Side-chain recognition between a nanobody and ribosomal protein bS20

The target is bS20, a protein of the small ribosomal subunit, here from the Patescibacteria group. The site is a mostly helical surface in its C-terminal half, where nonpolar side chains lie among lysines and other polar residues.

Target sequence: MPNTKSAKKALRQAQRRRVVNIRKKRALASTLKNFEKALEAKNKAEALRLFPLVQKELDKSAKTHIITKNTASRKKSRLAARLKKLSA

Starting nanobody (VHH): QVQLQESGGGLVQPGGSLRLSCAASGSNFRIYAMGWYRQVPGKERELVATITDSGSPIFADSARGRFTISRGNAKNTVYLQMNNLKPEDTAVYYCWSLYSSGSIRSTWGQGTQVTVSS

A model of the two together, with the target as the first chain:
């Protein structure tokens, strides 16, 4: 039978990692949602204000493996292109 | 591949003025927009002003009326004239650009410190 004290510690550590990952996914999703709202509303100032935060969250998510590096790069490029169109 | 270099920061008394400059360099690029963000330690970078290649400026509310932004097309340079400076304007000011060199990208300068204090 596994060591109960060691098994309890492993479970607590897994639970903490799960909570942190959920929070990271929600932070990325919230930031993207707000930026897309600004683009939809044609709010250039808000989109420009939010763009650095979007880049930061995508880079963090790639670094912590919430998304792949290729996914983060593709999303950053697409969002930069949308911002360029809004700012034209 | 585009590099941005800021200059013009420094120490100034309240009510004073500073002019920030940012020059873009690199090969085979086209600037669509340039501008300025600022950051106070412990906070996120915030918009100050941007200007597009058509000369259309956008200002944050905190900058409107006190700051002006202009672009030197031949030099790939942007200028931020900051007047009536207040202690609240103390921050690191980062040049930012949206540009093309095959694809649409953005980049940051290294930052220049602006300190408004007596």
């Amino acid at each position: 039978m596994p060591n109960t004290k060691s098994a309890k510690k492993a479970l607590r550590q897994a639970q903490r990692r799960r909570v942190v990952n959920i929070r990271k996914k929600r932070a990325l999703a919230s930031t993207l949602k707000n930026f897309e709202k600004a683009l939809e509303a044609k709010n250039k100032a808000e989109a420009l204000r939010l763009f650095p935060l979007v880049q930061k969250e995508l880079d963090k998510s790639a670094k912590t493996h919430i998304i792949t590096k290729n996914t983060a790069s593709r999303k950053k490029s697409r969002l930069a292109a949308r911002l360029k169109k809004l700012s034209a | 591949q585009v590099q941005l270099q800021e200059s013009g920061g420094g120490l100034v008394q309240p009510g004073g003025s500073l002019r920030l400059s940012c020059a873009a360099s690199g090969s085979n690029f086209r600037i669509y927009a340039m501008g300025w963000y600022r950051q106070v330690p412990g906070k996120e970078r915030e918009l100050v002003a941007t200007i597009t290649d058509s000369g259309s400026p956008i200002f944050a509310d905190s900058a409107r009326g006190r700051f002006t932004i202009s672009r030197g097309n031949a030099k790939n340079t942007v200028y931020l004239q900051m007047n009536n400076l207040k202690p609240e304007d103390t921050a690191v000011y980062y040049c930012w650009s949206l540009y093309s060199s095959g694809s649409i990208r953005s980049t940051w300068g290294q930052g220049t410190q602006v300190t408004v204090s007596s």

Residues are numbered sequentially along each chain, not by an antibody scheme. All structures and binding outcomes here are computed, not measured. Each variant is made from the running best, initially the starting nanobody, and replaces it only by ranking higher.

The first variant is Y32A in CDR1, where the tyrosine rests against the target's K84. The result is a large predicted loss, and the complex cannot be modelled reliably. Alanine probably leaves uncovered the lysine's hydrocarbon stem, a good partner for an aromatic ring.

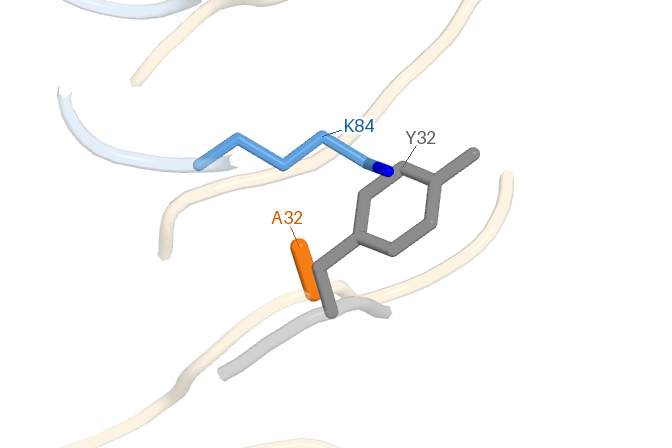
Y32A beside K84, with the old side chain in gray, the new one in orange and target residues in blue. The close-ups each come from a single predicted structure, whose polar contacts are dashed; the text follows the consensus of the predictions, so the two can differ.

L98Q and I104R come together in CDR3. L98 touches the target's A80, L83 and K84, while I104 touches A80, A81 and K84. Computed binding goes down sharply, with no dependable placement. Both mutations bring polar groups to largely nonpolar contacts, but their effects cannot be separated.

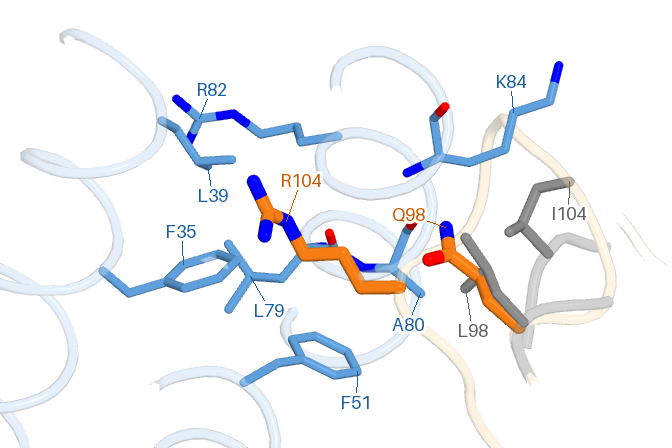
L98Q and I104R overlaid on the earlier pose, with target residues including F51, A80 and K84.

Y32E exchanges the ring beside the target's K84 for a carboxylate. This variant is predicted to bind far more weakly, and its orientation is uncertain. Glutamate could in principle pair with lysine, but opposite charge apparently cannot replace the ring's broad surface.

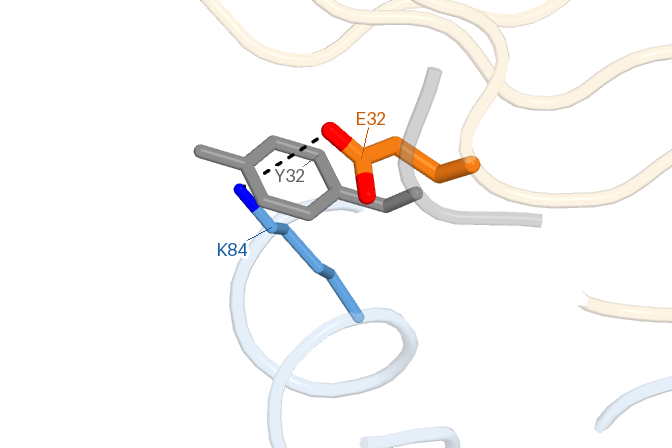
Y32E beside the target's K84.

L98I substitutes an isomer for the leucine that meets the target's A80, L83 and K84. It ranks much lower and yields no trustworthy complex. Since size and hydrophobicity are preserved, the likely cause is shape: isoleucine branches closer to the backbone.

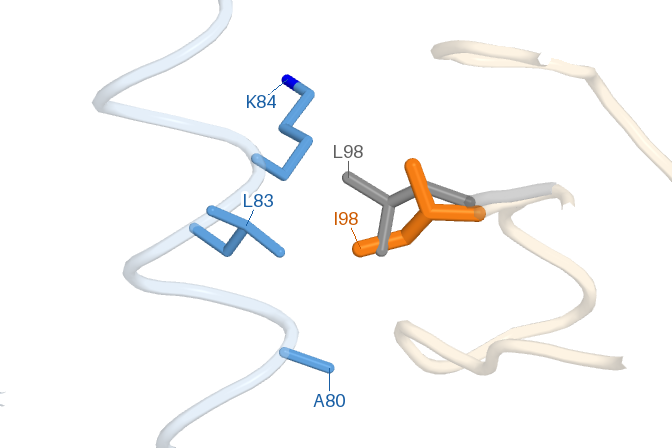
L98I overlaid on the earlier pose, with the target's A80, L83 and K84.

W96Q replaces the CDR3 tryptophan that lies against the target's L48, F51 and L83. The mutation is expected to reduce affinity greatly, and the binding mode is unresolved. A smaller, polar side chain presumably cannot cover this hydrophobic patch.

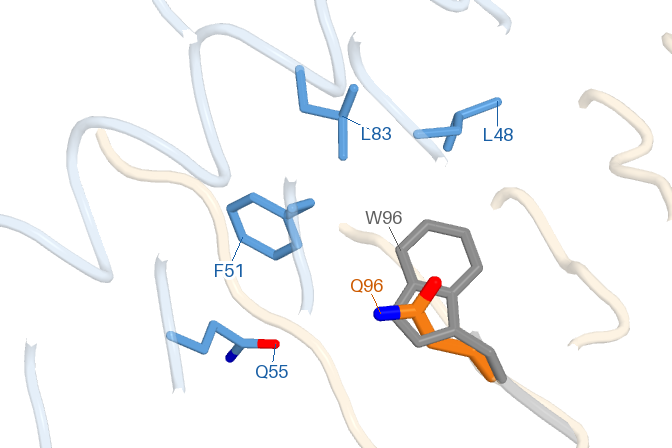
W96Q overlaid on the earlier pose, with the target's L48, F51, Q55 and L83.

I104G removes the side chain touching the target's A80, A81 and K84. A large predicted loss follows, with no reliable docking. The alanines offer a shallow surface that isoleucine seems to fit, and glycine may also loosen the loop.

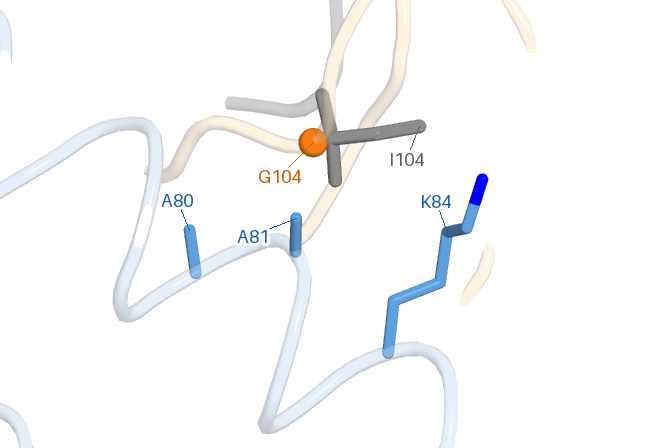
I104G near the target's A80, A81 and K84.

L98D puts an acid in place of the leucine contacting the target's A80, L83 and K84. Computed binding falls steeply, and the model settles on no clear arrangement. Aspartate lacks leucine's shape, and burying its charge is probably costly even near a lysine.

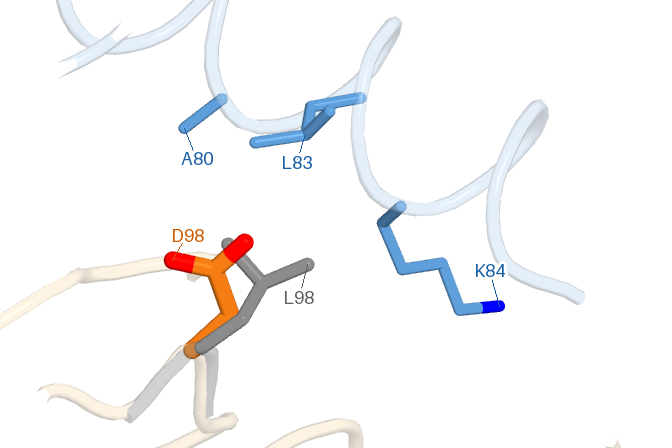
L98D overlaid on the earlier pose, with the target's A80, L83 and K84.

S106D alters a CDR3 serine that hydrogen-bonds to the target's Q55. The variant ranks far lower and cannot be positioned with confidence. Aspartate may be too large or too strongly solvated here, and it cannot donate a hydrogen bond. The running best is still the starting nanobody.

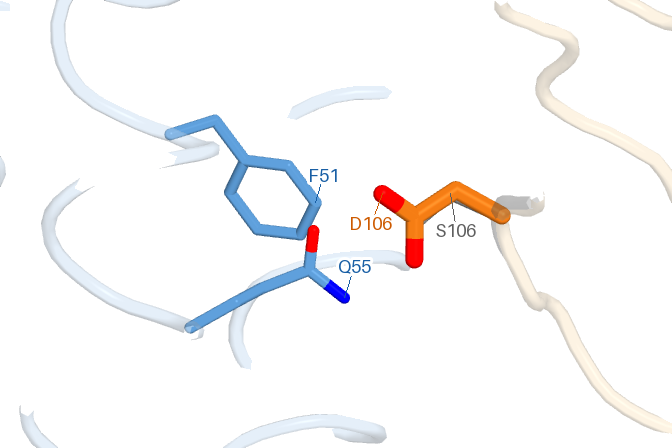
S106D overlaid on the earlier pose, with the target's F51 and Q55.

D53Y changes a CDR2 aspartate that has no persistent contact with the target. This variant is predicted to bind more tightly and becomes the running best. The tyrosine makes no lasting contact either, so the contacts do not explain the gain.

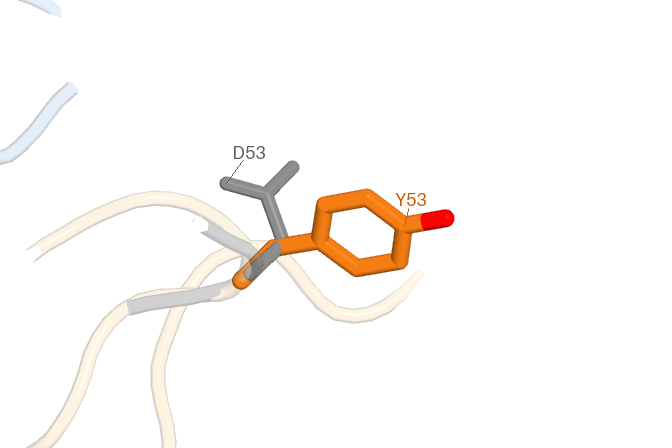
D53Y, with no target residue close enough to be drawn.

With Y53 carried forward, I104Y sets an aromatic ring where isoleucine meets the target's A80, A81 and K84. It brings a large predicted loss and an uncertain complex. Taken with the glycine result, this suggests a need for a compact nonpolar side chain, neither absent nor bulky.

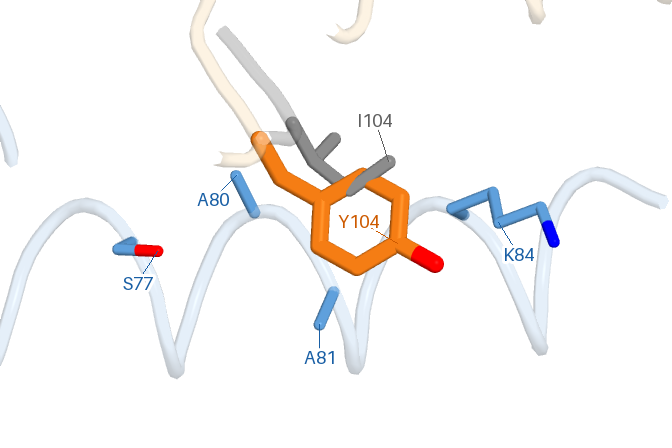
I104Y near the target's S77, A80, A81 and K84.

Y32R places a long, positive side chain where tyrosine touches the target's K84. The mutation is expected to reduce affinity markedly, and no credible placement emerges. Charge repulsion may contribute, but alanine and glutamate also rank far lower, so loss of the ring is the simpler explanation.

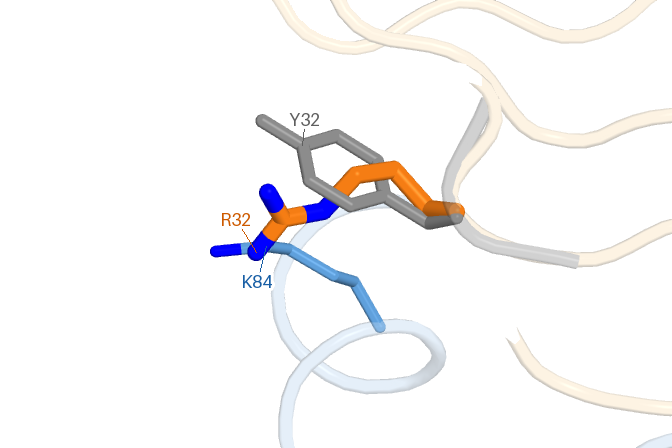
Y32R overlaid on the earlier pose, beside the target's K84.

S54K lengthens a CDR2 residue that makes no regular contact with the target. Computed binding goes up, and K54 joins Y53 in the running best. The lysine finds no consistent partner. It might sense the target's nearby C-terminal carboxylate, but no contact supports that idea.

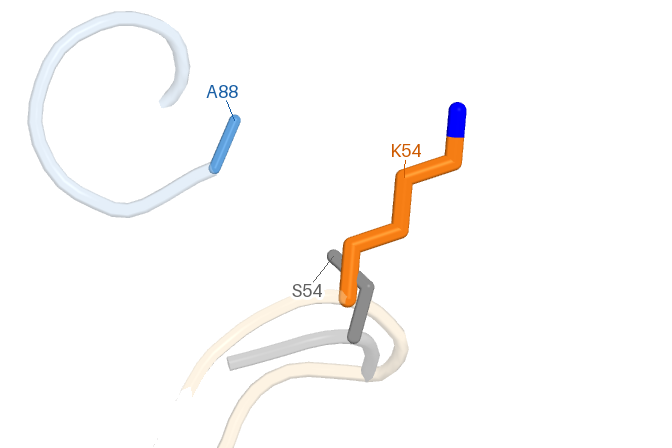
S54K near the target's A88.

A33F in CDR1 is combined with S103R in CDR3. A33 has no stable target contact, and S103 only grazes the target's S77. The pair gives a predicted gain, and both mutations enter the running best. F33 reaches the target's L48, L83, L86 and S87, whereas R103 has no lasting partner. Elsewhere, the binder's Y53 now meets S87, L98 reaches F51, and I104 firms up its contact with K84. Filling a hydrophobic space with phenylalanine is a plausible cause, although neither mutation is tested alone.

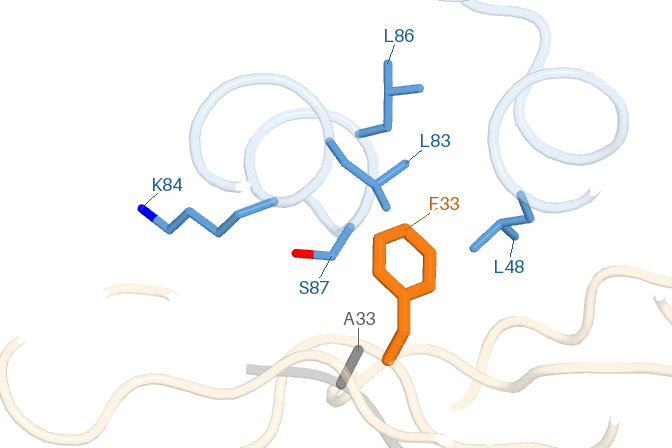
A33F among the target's L48, L83, K84, L86 and S87.

T50F enlarges a CDR2 threonine that touches the target's L48. The variant is predicted to bind much more weakly. F50 still touches L48, but the binder's W96 loses contact with the target's L83, and L98 with F51. The ring probably crowds an occupied region and disturbs the neighboring fit.

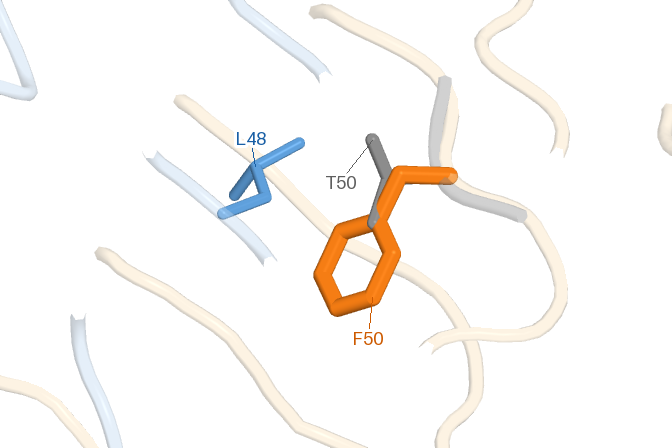
T50F beside the target's L48.

I58V trims one carbon from the CDR2 residue lying against the target's K44, A45 and L48. Computed binding drops heavily, and the pose becomes unreliable. Valine may fall short of this surface, though that is a modest explanation for so large an effect.

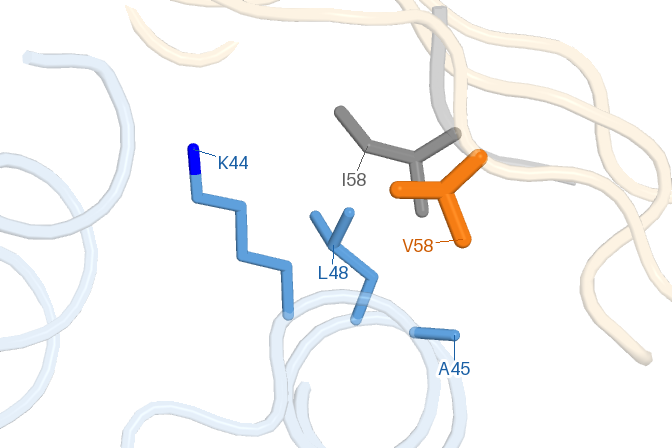
I58V overlaid on the earlier pose, with the target's K44, A45 and L48.

W96F puts a smaller aromatic where tryptophan contacts the target's L48, F51 and L83. It ranks far lower, with no well-defined complex. Since both glutamine and phenylalanine give large predicted losses, the patch appears to need the full breadth of the indole ring.

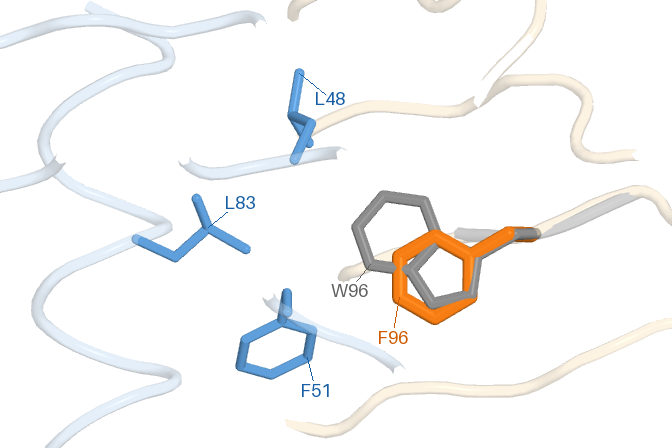
W96F overlaid on the earlier pose, with the target's L48, F51 and L83.

The best design overall carries A33F, D53Y, S54K and S103R. It ranks far higher than the start, and its interface is predicted with confidence.

Final sequence: QVQLQESGGGLVQPGGSLRLSCAASGSNFRIYFMGWYRQVPGKERELVATITYKGSPIFADSARGRFTISRGNAKNTVYLQMNNLKPEDTAVYYCWSLYSSGRIRSTWGQGTQVTVSS

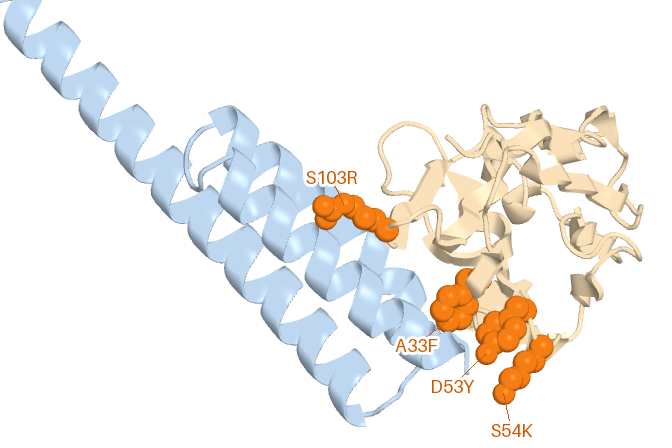
The final complex, with the target in pale blue, the binder in pale orange and the mutated side chains as orange spheres.

The predictions favor a binder that closely covers the target's hydrophobic patch of L48, F51 and L83, along with the adjoining A80, A81 and K84. On the binder, that means a broad tryptophan at 96, leucine at 98, a compact isoleucine at 104 and tyrosine at 32. On the other side of the target's L48, position 58 favors isoleucine, and position 50 favors threonine over a large ring. Phenylalanine at 33 extends the modelled coverage toward the target's L86 and S87, though its benefit is seen only together with R103.

The binder's framework contributes modelled contacts that no variant tests: Y37 hydrogen-bonds to the backbone of the target's L48, E44 forms a salt bridge with K56, L47 lies against A45, L48 and R49, and W108 meets P52. Serine is favored over aspartate at binder position 106, although its hydrogen bond to Q55 is absent from the final model.

The changes to avoid are charged or polar groups at the nonpolar contacts, smaller side chains at those positions, and added bulk at 50 or 104. Even conservative swaps there bring large predicted losses. The predicted gains all come from positions with little or no initial contact, including Y53 and K54 at the rim, so the predictions favor preserving the fitted core and building around it.